Target, Zn-ribbon domain-containing OB-fold protein: MGEATALRAAPWVTRDSEFFWEAARREELVAERCADCGILRSPPRPMCPHCNSVARETQVLSGRGSIYTWVIPRYPVVPGFEGTHIVAVIDLEEGIRLVSNICEIAYEDITADMPVEVFFEPMQDGYKIPLFRPAAG

Starting nanobody, numbered sequentially along the chain: EVQLVESGGRLVRTGGSLRLSCAASGSTSSIAYMGWFRQAPGKEREVVALIYLKYGTPWHADFVKGRFTISRDNAKNTVYLQMNSLKPEDTAVYYCAAGDSYKRWDYWGQGTQVTVSS

Predicted complex (target, then binder):
């Protein structure tokens, strides 16, 4: 069972987030758009936070964006978490922000507005998690 | 404070084309989104298109997809709506709108009338 214990735990899937995780299985990054006012939103919500409409559509996002801000959580300190767990707010091309991890770069090398792109890693139960890495340009 | 001024609305024939413009002035560095809404007599205002100014990423409502195109100028102060293959159903007052970093539609223009005749 060589690599089984290395997989990330399956996500907490709710009724509101099911569409996101099903799309992630297909390596698609998606968000909800209000059908009445056009505003994209994340995280998923039953109603548009701008106009309270329940009308919505799912939009597939390009997966490209830039780093808005980032932190390196240092408490509690656990072996394997130091310096490898960069949490960032990603400002996506479609005009929403997502919280995710930045991978494939040392934290000392991160700069504001640095271009990033999504990639997907396997999780348990066939799910995938969208993560971000420096874009080729 | 942001002011929006629309222009370009007029009478056109079915199948014709029209380009609307919306110029933003004032504290424009805080604007993140601009877009176009329309309201026909007796109808609710509806979103037509929007654009995220930082990247120029457009979005269009399904009922105009393939016919209308939103775009912006290089200074990110002006947006346009190119309207092709116009139909009588497109007759409405068209409003420019803008939202700041909180992504709400906080600023609205006075509107420009578009009338599409048979």
């Amino acid at each position: 069972m060589g690599e089984a214990t290395a997989l990330r735990a399956a996500p907490w899937v709710t009724r509101d987030s099911e569409f996101f995780w099903e799309a992630a299985r297909r390596e698609e990054l998606v968000a909800e758009r209000c059908a009445d006012c056009g505003i994209l939103r994340s995280p998923p919500r039953p109603m548009c936070p701008h106009c309270n409409s329940v009308a919505r559509e799912t939009q597939v996002l390009s997966g490209r964006g830039s780093i808005y801000t980032w932190v390196i959580p240092r408490y509690p300190v656990v072996p394997g978490f130091e310096g490898t767990h960069i949490v960032a707010v990603i400002d996506l091309e479609e005009g929403i922000r997502l919280v995710s991890n930045i991978c494939e770069i040392a934290y000392e090398d991160i700069t504001a507005d640095m271009p990033v792109e999504v990639f997907f890693e396997p999780m348990q139960d066939g799910y995938k998690i969208p993560l971000f890495r420096p874009a080729a340009g | 404070e942001v002011q929006l001024v629309e222009s370009g609305g007029r009478l056109v024939r079915t199948g014709g084309s029209l380009r609307l413009s919306c110029a933003a002035s004032g504290s424009t560095s805080s604007i993140a989104y601009m877009g176009w809404f329309r309201q026909a007599p007796g109808k609710e205002r509806e979103v037509v298109a929007l654009i995220y100014l930082k990247y120029g990423t457009p979005w269009h409502a399904d009922f105009v997809k393939g016919r209308f195109t939103i775009s912006r100028d290089n200074a990110k102060n002006t947006v346009y709506l190119q309207m092709n293959s116009l139909k009588p159903e497109d007759t409405a007052v068209y409003y420019c709108a803008a939202g700041d970093s909180y992504k709400r539609w906080d600023y609205w223009g006075q509107g420009t009338q578009v009338t599409v005749s048979s």

All structures and effects on binding below were computed predictions, and none was measured.

The first design changed the binder's threonine 28 to isoleucine and tyrosine 55 to arginine, and it ranked far lower than the starting nanobody. Thr28 had made no lasting contact, whereas Tyr55 had hydrogen-bonded to target Ser66 and the Asp91 backbone and rested against Glu93. The variant could not be placed reliably, with the loss of Tyr55 the likelier cause. The start remained the template, the best design so far and the basis for the next replacements.

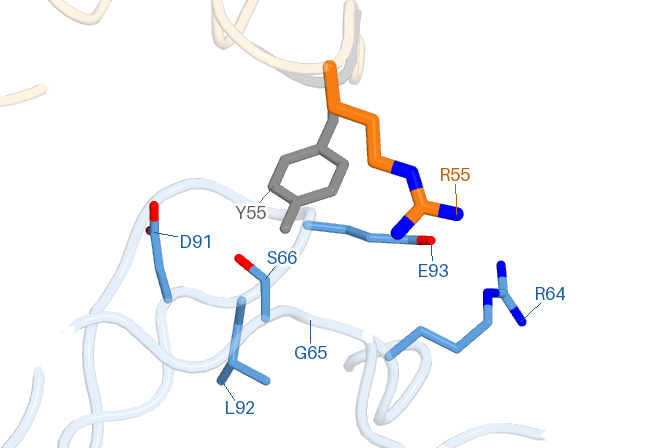
Tyrosine 55 (gray) to arginine (orange), overlaid on the template's pose, with target residues including Ser66, Asp91 and Glu93 in blue. These views use one predicted model apiece and draw its polar contacts as dashes; only those that persist from model to model count as bonds in the text.

Changing leucine 50 to threonine and arginine 104 to tyrosine was predicted to strengthen binding. Leu50 had lain against target Gly38, while the smaller Thr50 only grazed Gly38 and Arg33. Position 104 exchanged a contact with target His50 for one with Ile39, and binder Trp59 lost its contact with target Gly38. These shifts did not clearly explain the gain or say which replacement supplied it. Both were carried into the new template.

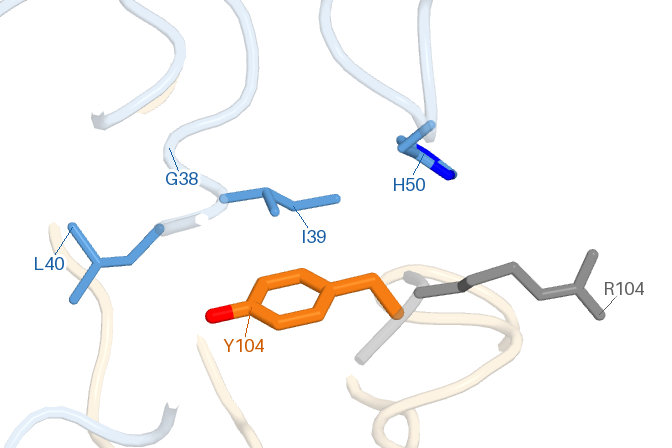
Arginine 104 to tyrosine, beside target Ile39 and His50.

With tyrosine 52 to histidine and tyrosine 104 to phenylalanine, the nanobody was predicted to bind far more weakly. Tyr52 had hydrogen-bonded to target Asp91 and covered Glu94 and Gly95, while Tyr104 had touched target Ile39. No dependable complex emerged. The shorter histidine may have failed to reach Asp91, although the two replacements were not separated.

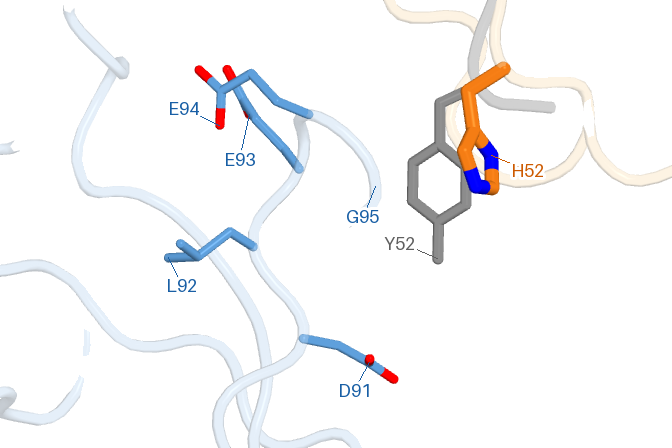
Tyrosine 52 to histidine, near target Asp91, Glu94 and Gly95.

The next design returned threonine 50 to leucine and changed lysine 103 to aspartate, and it ranked far below the template. Thr50 had only brushed target Arg33 and Gly38, and Lys103 had no stable partner. The variant's placement was uncertain, and those sparse contacts offered no explanation.

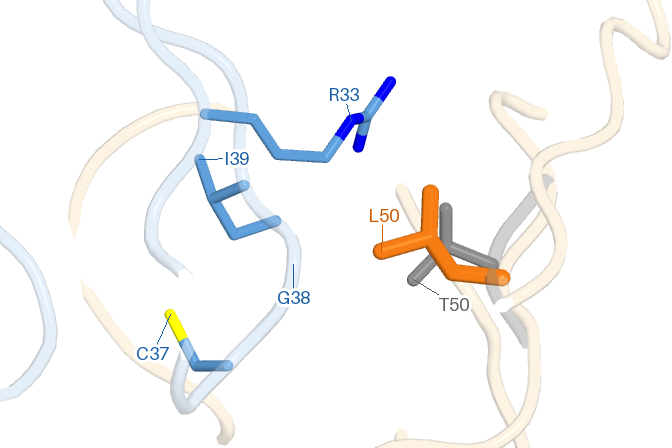
Threonine 50 to leucine, with target Arg33 and Gly38.

Tyrosine 33 to isoleucine, paired with tryptophan 59 to glutamate, was predicted to be strongly deleterious. Tyr33 had sat against target Gly95 and hydrogen-bonded to its backbone, and Trp59 had leaned on target Arg33. With both rings gone, no convincing binding mode was found. Glutamate might have been repelled by nearby target Glu57, but either replacement could have been responsible.

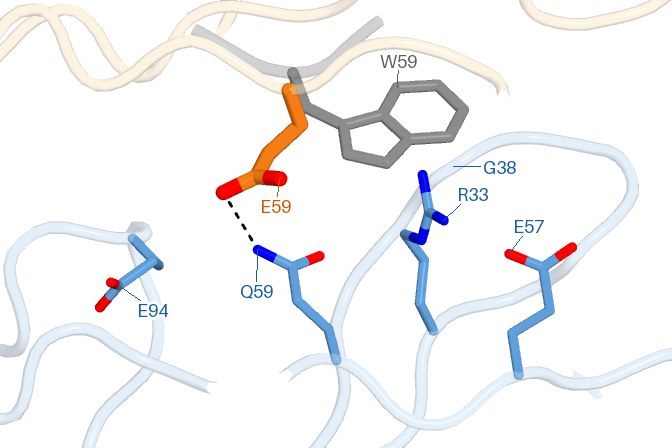
Tryptophan 59 to glutamate, among target Arg33, Gly38 and Glu57.

On its own, lysine 103 to aspartate was predicted to weaken binding. Neither side chain held a steady contact. Binder Tyr52 gained a contact with target Glu93, and binder Trp59 reached target Gly38 and Glu57, so the contacts did not account for the decline. The drop was smaller than when Leu50 had accompanied Asp103, which suggested that threonine suited position 50 better in that setting.

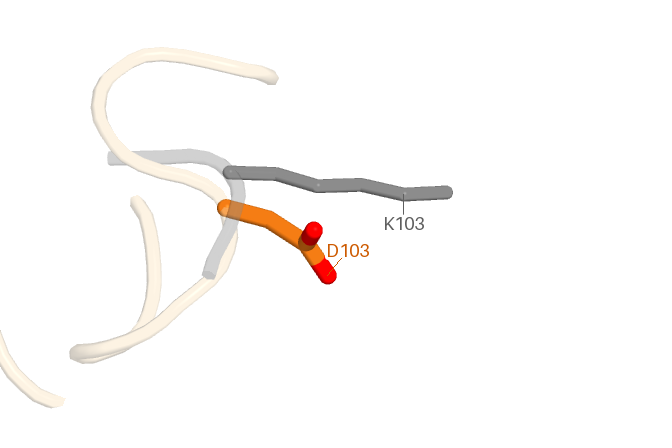
Lysine 103 to aspartate, with no target residue near enough to be drawn.

A design combining tyrosine 55 to arginine with threonine 57 to serine ranked lower than the template. Arg55 still touched target Glu93 but lacked the tyrosine's hydrogen bonds to Ser66. Ser57 kept the bond to the target's Glu93 backbone but, without threonine's methyl group, no longer packed against Glu93 and Glu94. Binder Tyr52 also lost its hydrogen bond to target Asp91, and binder Lys54 its salt bridge to target Asp113, suggesting that these CDR2 contacts supported one another.

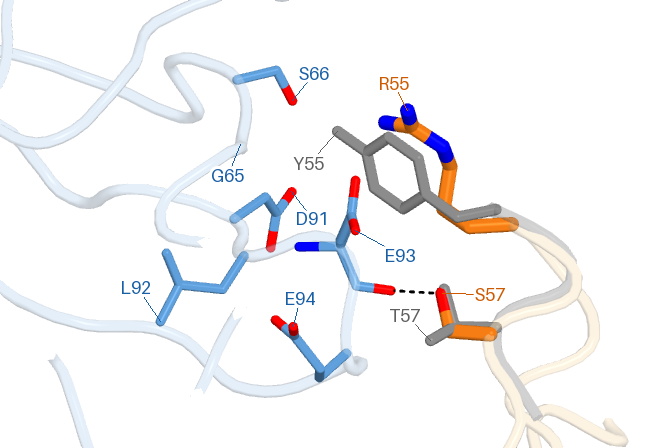
Tyrosine 55 to arginine and threonine 57 to serine, facing target Ser66, Asp91, Glu93 and Glu94.

The single replacement of tryptophan 59 to glutamine was predicted to weaken binding greatly. The indole had rested on target Arg33, and without it the nanobody had no well-defined position. A broad aromatic face suits an arginine side chain, and glutamine probably could not substitute for it. Losing Trp59 could therefore have been enough to explain the earlier Ile33 and Glu59 result.

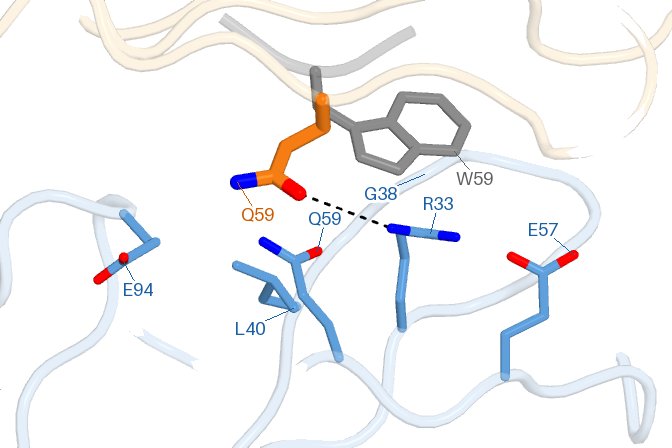
Tryptophan 59 to glutamine, near target Arg33, Gly38 and Glu57.

Tyrosine 52 to arginine, also made alone, ranked far lower. Tyrosine had combined a hydrogen bond to target Asp91 with close packing against Asp91, Glu94 and Gly95. Arginine could in principle have paired with those acids, yet it gave no reliable pose. As with histidine, the inference was that this site favored tyrosine's particular shape and reach.

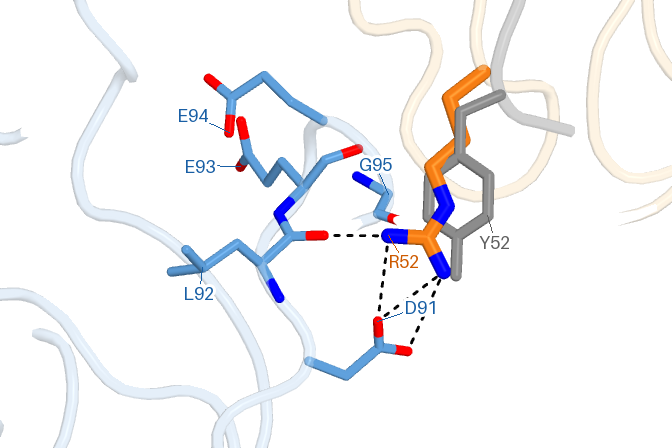
Tyrosine 52 to arginine, alongside the target stretch from Asp91 to Gly95.

Together, tyrosine 33 to asparagine and tyrosine 104 to phenylalanine were predicted to be neutral. Asn33 gave up the contacts with target Gly95. Phe104 stayed on target Ile39 and added packing and a backbone hydrogen bond with His50. Either the loss and gain cancelled, or neither tyrosine mattered much. Since Phe104 was tolerated here, His52 looked the likelier problem in their earlier pairing. The template was unchanged.

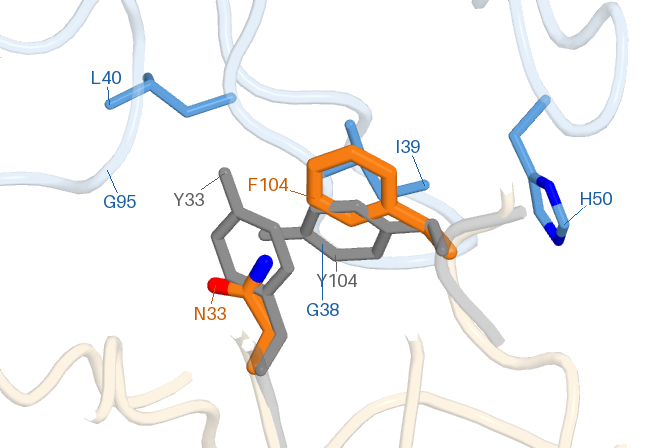
Tyrosine 104 to phenylalanine and tyrosine 33 to asparagine, with target Ile39, His50 and Gly95.

The design carrying tyrosine 33 to glutamine and lysine 103 to aspartate was predicted to bind more tightly. Gln33 lacked the old contacts with target Gly95 and only skimmed Ile39, while Asp103 lightly touched target Ile39 and His50. Elsewhere, binder Tyr102 settled onto target Gly95 and Ile96, binder Val47 formed a backbone-to-backbone hydrogen bond with target Asp36, and binder Tyr104 left target Ile39. Because Asp103 alone had ranked lower, a smaller residue at 33 may have let CDR3 rearrange, though Gln33 was never tested alone. Both replacements joined Thr50 and Tyr104 in the template.

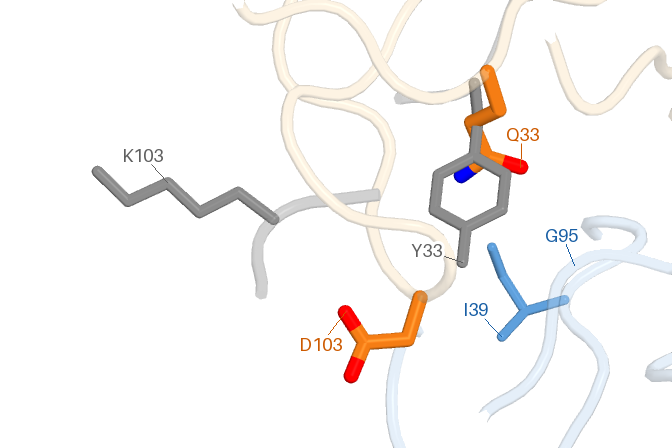
Tyrosine 33 to glutamine and lysine 103 to aspartate, near target Ile39 and Gly95.

Changing tyrosine 104 to serine and tryptophan 105 to histidine was predicted to be highly deleterious. Tyr104 and Trp105 had both packed against target His50, and neither successor did. Ser104 merely grazed target Ile39, while His105 retained Ile39 and the hydrogen bond to the target's Cys37 backbone. Binder Tyr52 also lost its packing against target Asp91. The retained bond apparently could not make up for the reduced aromatic surface.

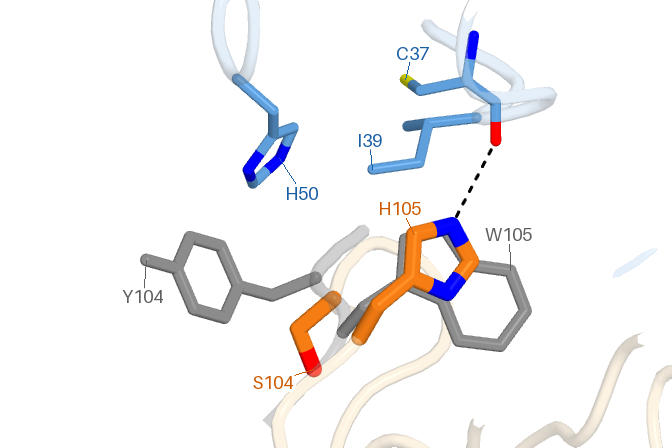
Tryptophan 105 to histidine and tyrosine 104 to serine, beside target Cys37, Ile39 and His50.

Tyrosine 55 to lysine with tryptophan 59 to leucine ranked far below the template. Tyr55 had hydrogen-bonded to target Ser66 and Asp91, and Trp59 had lain on target Arg33 while bonding to Glu57. The variant could not be positioned with confidence. The result agreed with earlier losses at both positions, without showing which counted more.

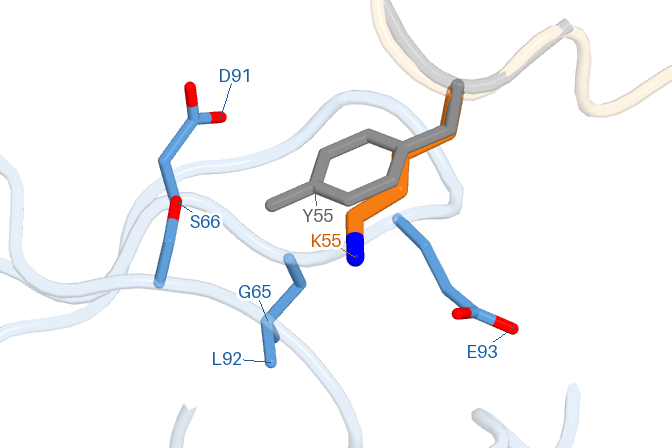
Tyrosine 55 to lysine, overlaid on the template's pose near target Ser66, Asp91 and Glu93.

For threonine 57 to lysine plus tryptophan 105 to tyrosine, the prediction was much weaker binding. Thr57 had fitted against target Glu93 and Glu94, bonding to the Glu93 backbone, and Trp105 had engaged target Cys37, Ile39 and His50. No trustworthy complex was obtained. Lysine may have been too long despite its complementary charge, or tyrosine may have missed the indole's hydrogen-bond geometry.

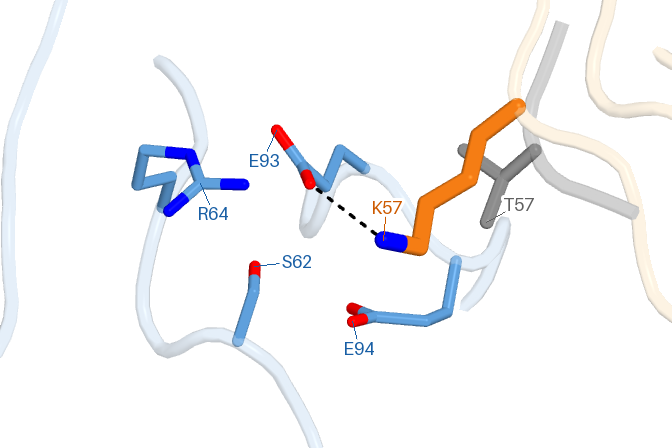
Threonine 57 to lysine, with target Arg64, Glu93 and Glu94.

Aspartate 103 to asparagine ranked lower. The light contacts with target Ile39 and His50 disappeared. Binder Val47 and Tyr55 lost their hydrogen bonds to the target backbone at Asp36 and Asp91, respectively, and binder Tyr102 left target Ile96. New contacts from binder Gln33 and Tyr52 to target Gly95 and Glu93 did not compensate. Aspartate and asparagine are similar in size, so the charge may have supported this template's CDR3 arrangement, although it had not helped alongside Tyr33.

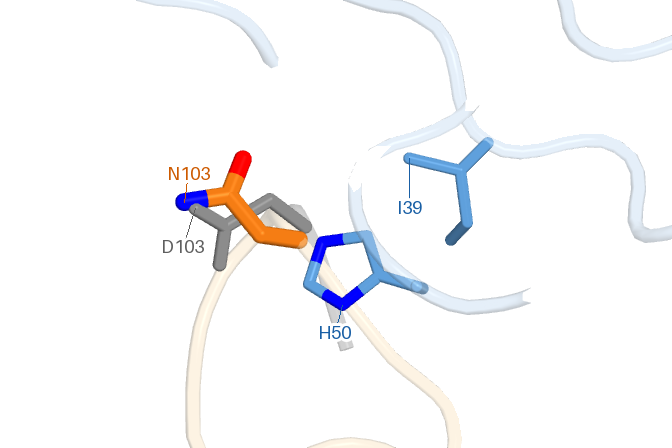
Aspartate 103 to asparagine, near target Ile39 and His50.

The pair tyrosine 52 to lysine and lysine 54 to asparagine was predicted to weaken binding sharply. It removed the ring that had bonded to target Asp91, along with a lysine that had hydrogen-bonded to target Ser66 and formed salt bridges with Asp91 and Asp113. The binding mode became uncertain. Given the other results at position 52, the cost of losing Lys54 could not be judged separately.

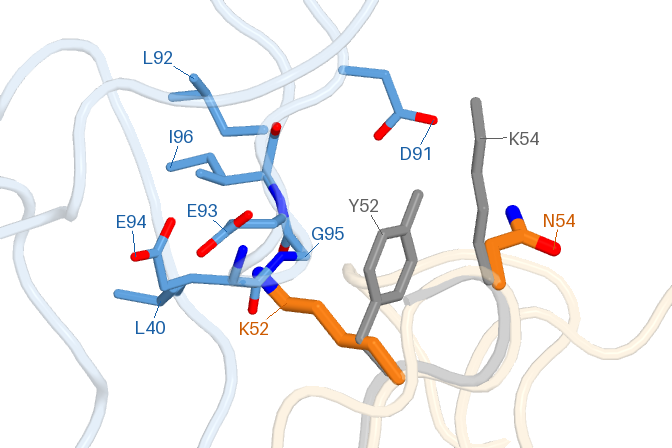
Tyrosine 52 to lysine and lysine 54 to asparagine, overlaid on the template's pose by target Asp91, Glu94 and Gly95.

Tryptophan 105 to valine was predicted to be strongly deleterious by itself. The tryptophan had hydrogen-bonded to the target's Cys37 backbone and spanned Ile39 and His50, and the variant found no secure placement. Valine's small, nonpolar side chain presumably could fill neither role.

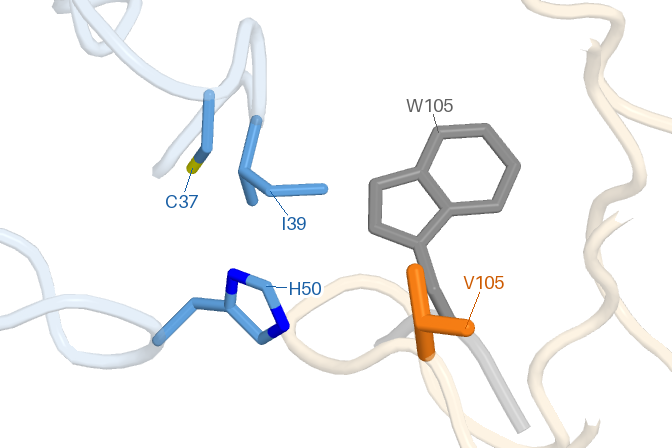
Tryptophan 105 to valine, facing target Cys37, Ile39 and His50.

Returning tyrosine 104 to arginine ranked higher than the template. Tyr104 had packed against target His50, whereas Arg104 only brushed His50 and Ile39, so direct contacts did not explain the gain. A favorable charge interaction with the binder's neighboring Asp103 was one possibility. The result also hinted that Thr50 had supplied the earlier gain, although the surroundings had since changed. Arg104 was kept.

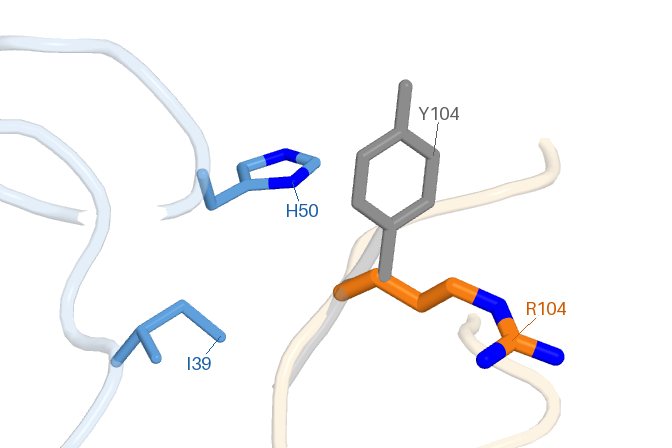
Tyrosine 104 to arginine, beside target Ile39 and His50.

That design was the best overall. It differed from the start by Gln33, Thr50 and Asp103, ranked far above it, and had a confidently predicted interface.

Final sequence: EVQLVESGGRLVRTGGSLRLSCAASGSTSSIAQMGWFRQAPGKEREVVATIYLKYGTPWHADFVKGRFTISRDNAKNTVYLQMNSLKPEDTAVYYCAAGDSYDRWDYWGQGTQVTVSS

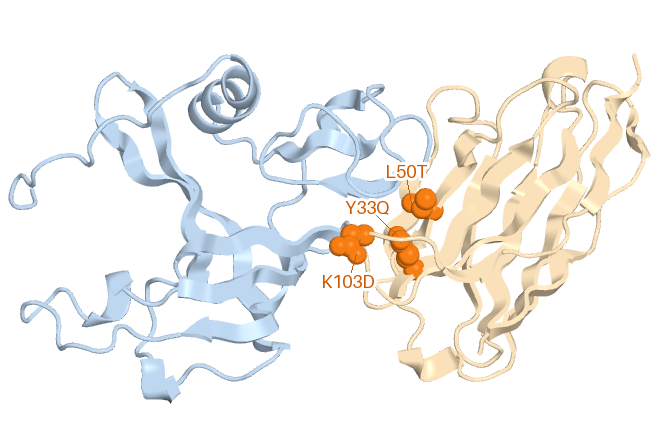
The whole final complex, with the target pale blue, the binder pale orange and the side chains that differ from the start as orange spheres.

For this target, the predictions favored aromatic anchors, several of which also made hydrogen bonds. Single replacements gave the clearest support for binder Tyr52 against target Asp91, Glu94 and Gly95, binder Trp59 on target Arg33, and binder Trp105 across target Cys37, Ile39 and His50. Paired replacements were consistent with keeping a positive Lys54 by target Asp91 and Asp113, a hydrogen-bonding Tyr55 at target Ser66, and a compact Thr57 at target Glu93. The binder's framework Phe37 and Val47 covered the target's Cys37 region, and its Tyr102 lay along target Gly95 to Arg97.

Around that core, the predictions preferred a small threonine at 50, glutamine at 33 together with aspartate at 103, and, in that setting, arginine at 104, even though all four made little direct contact. They disfavored using Asp103 alongside Tyr33, shrinking either tryptophan, and trading the CDR2 tyrosines for lysine or arginine, however acidic the facing surface was.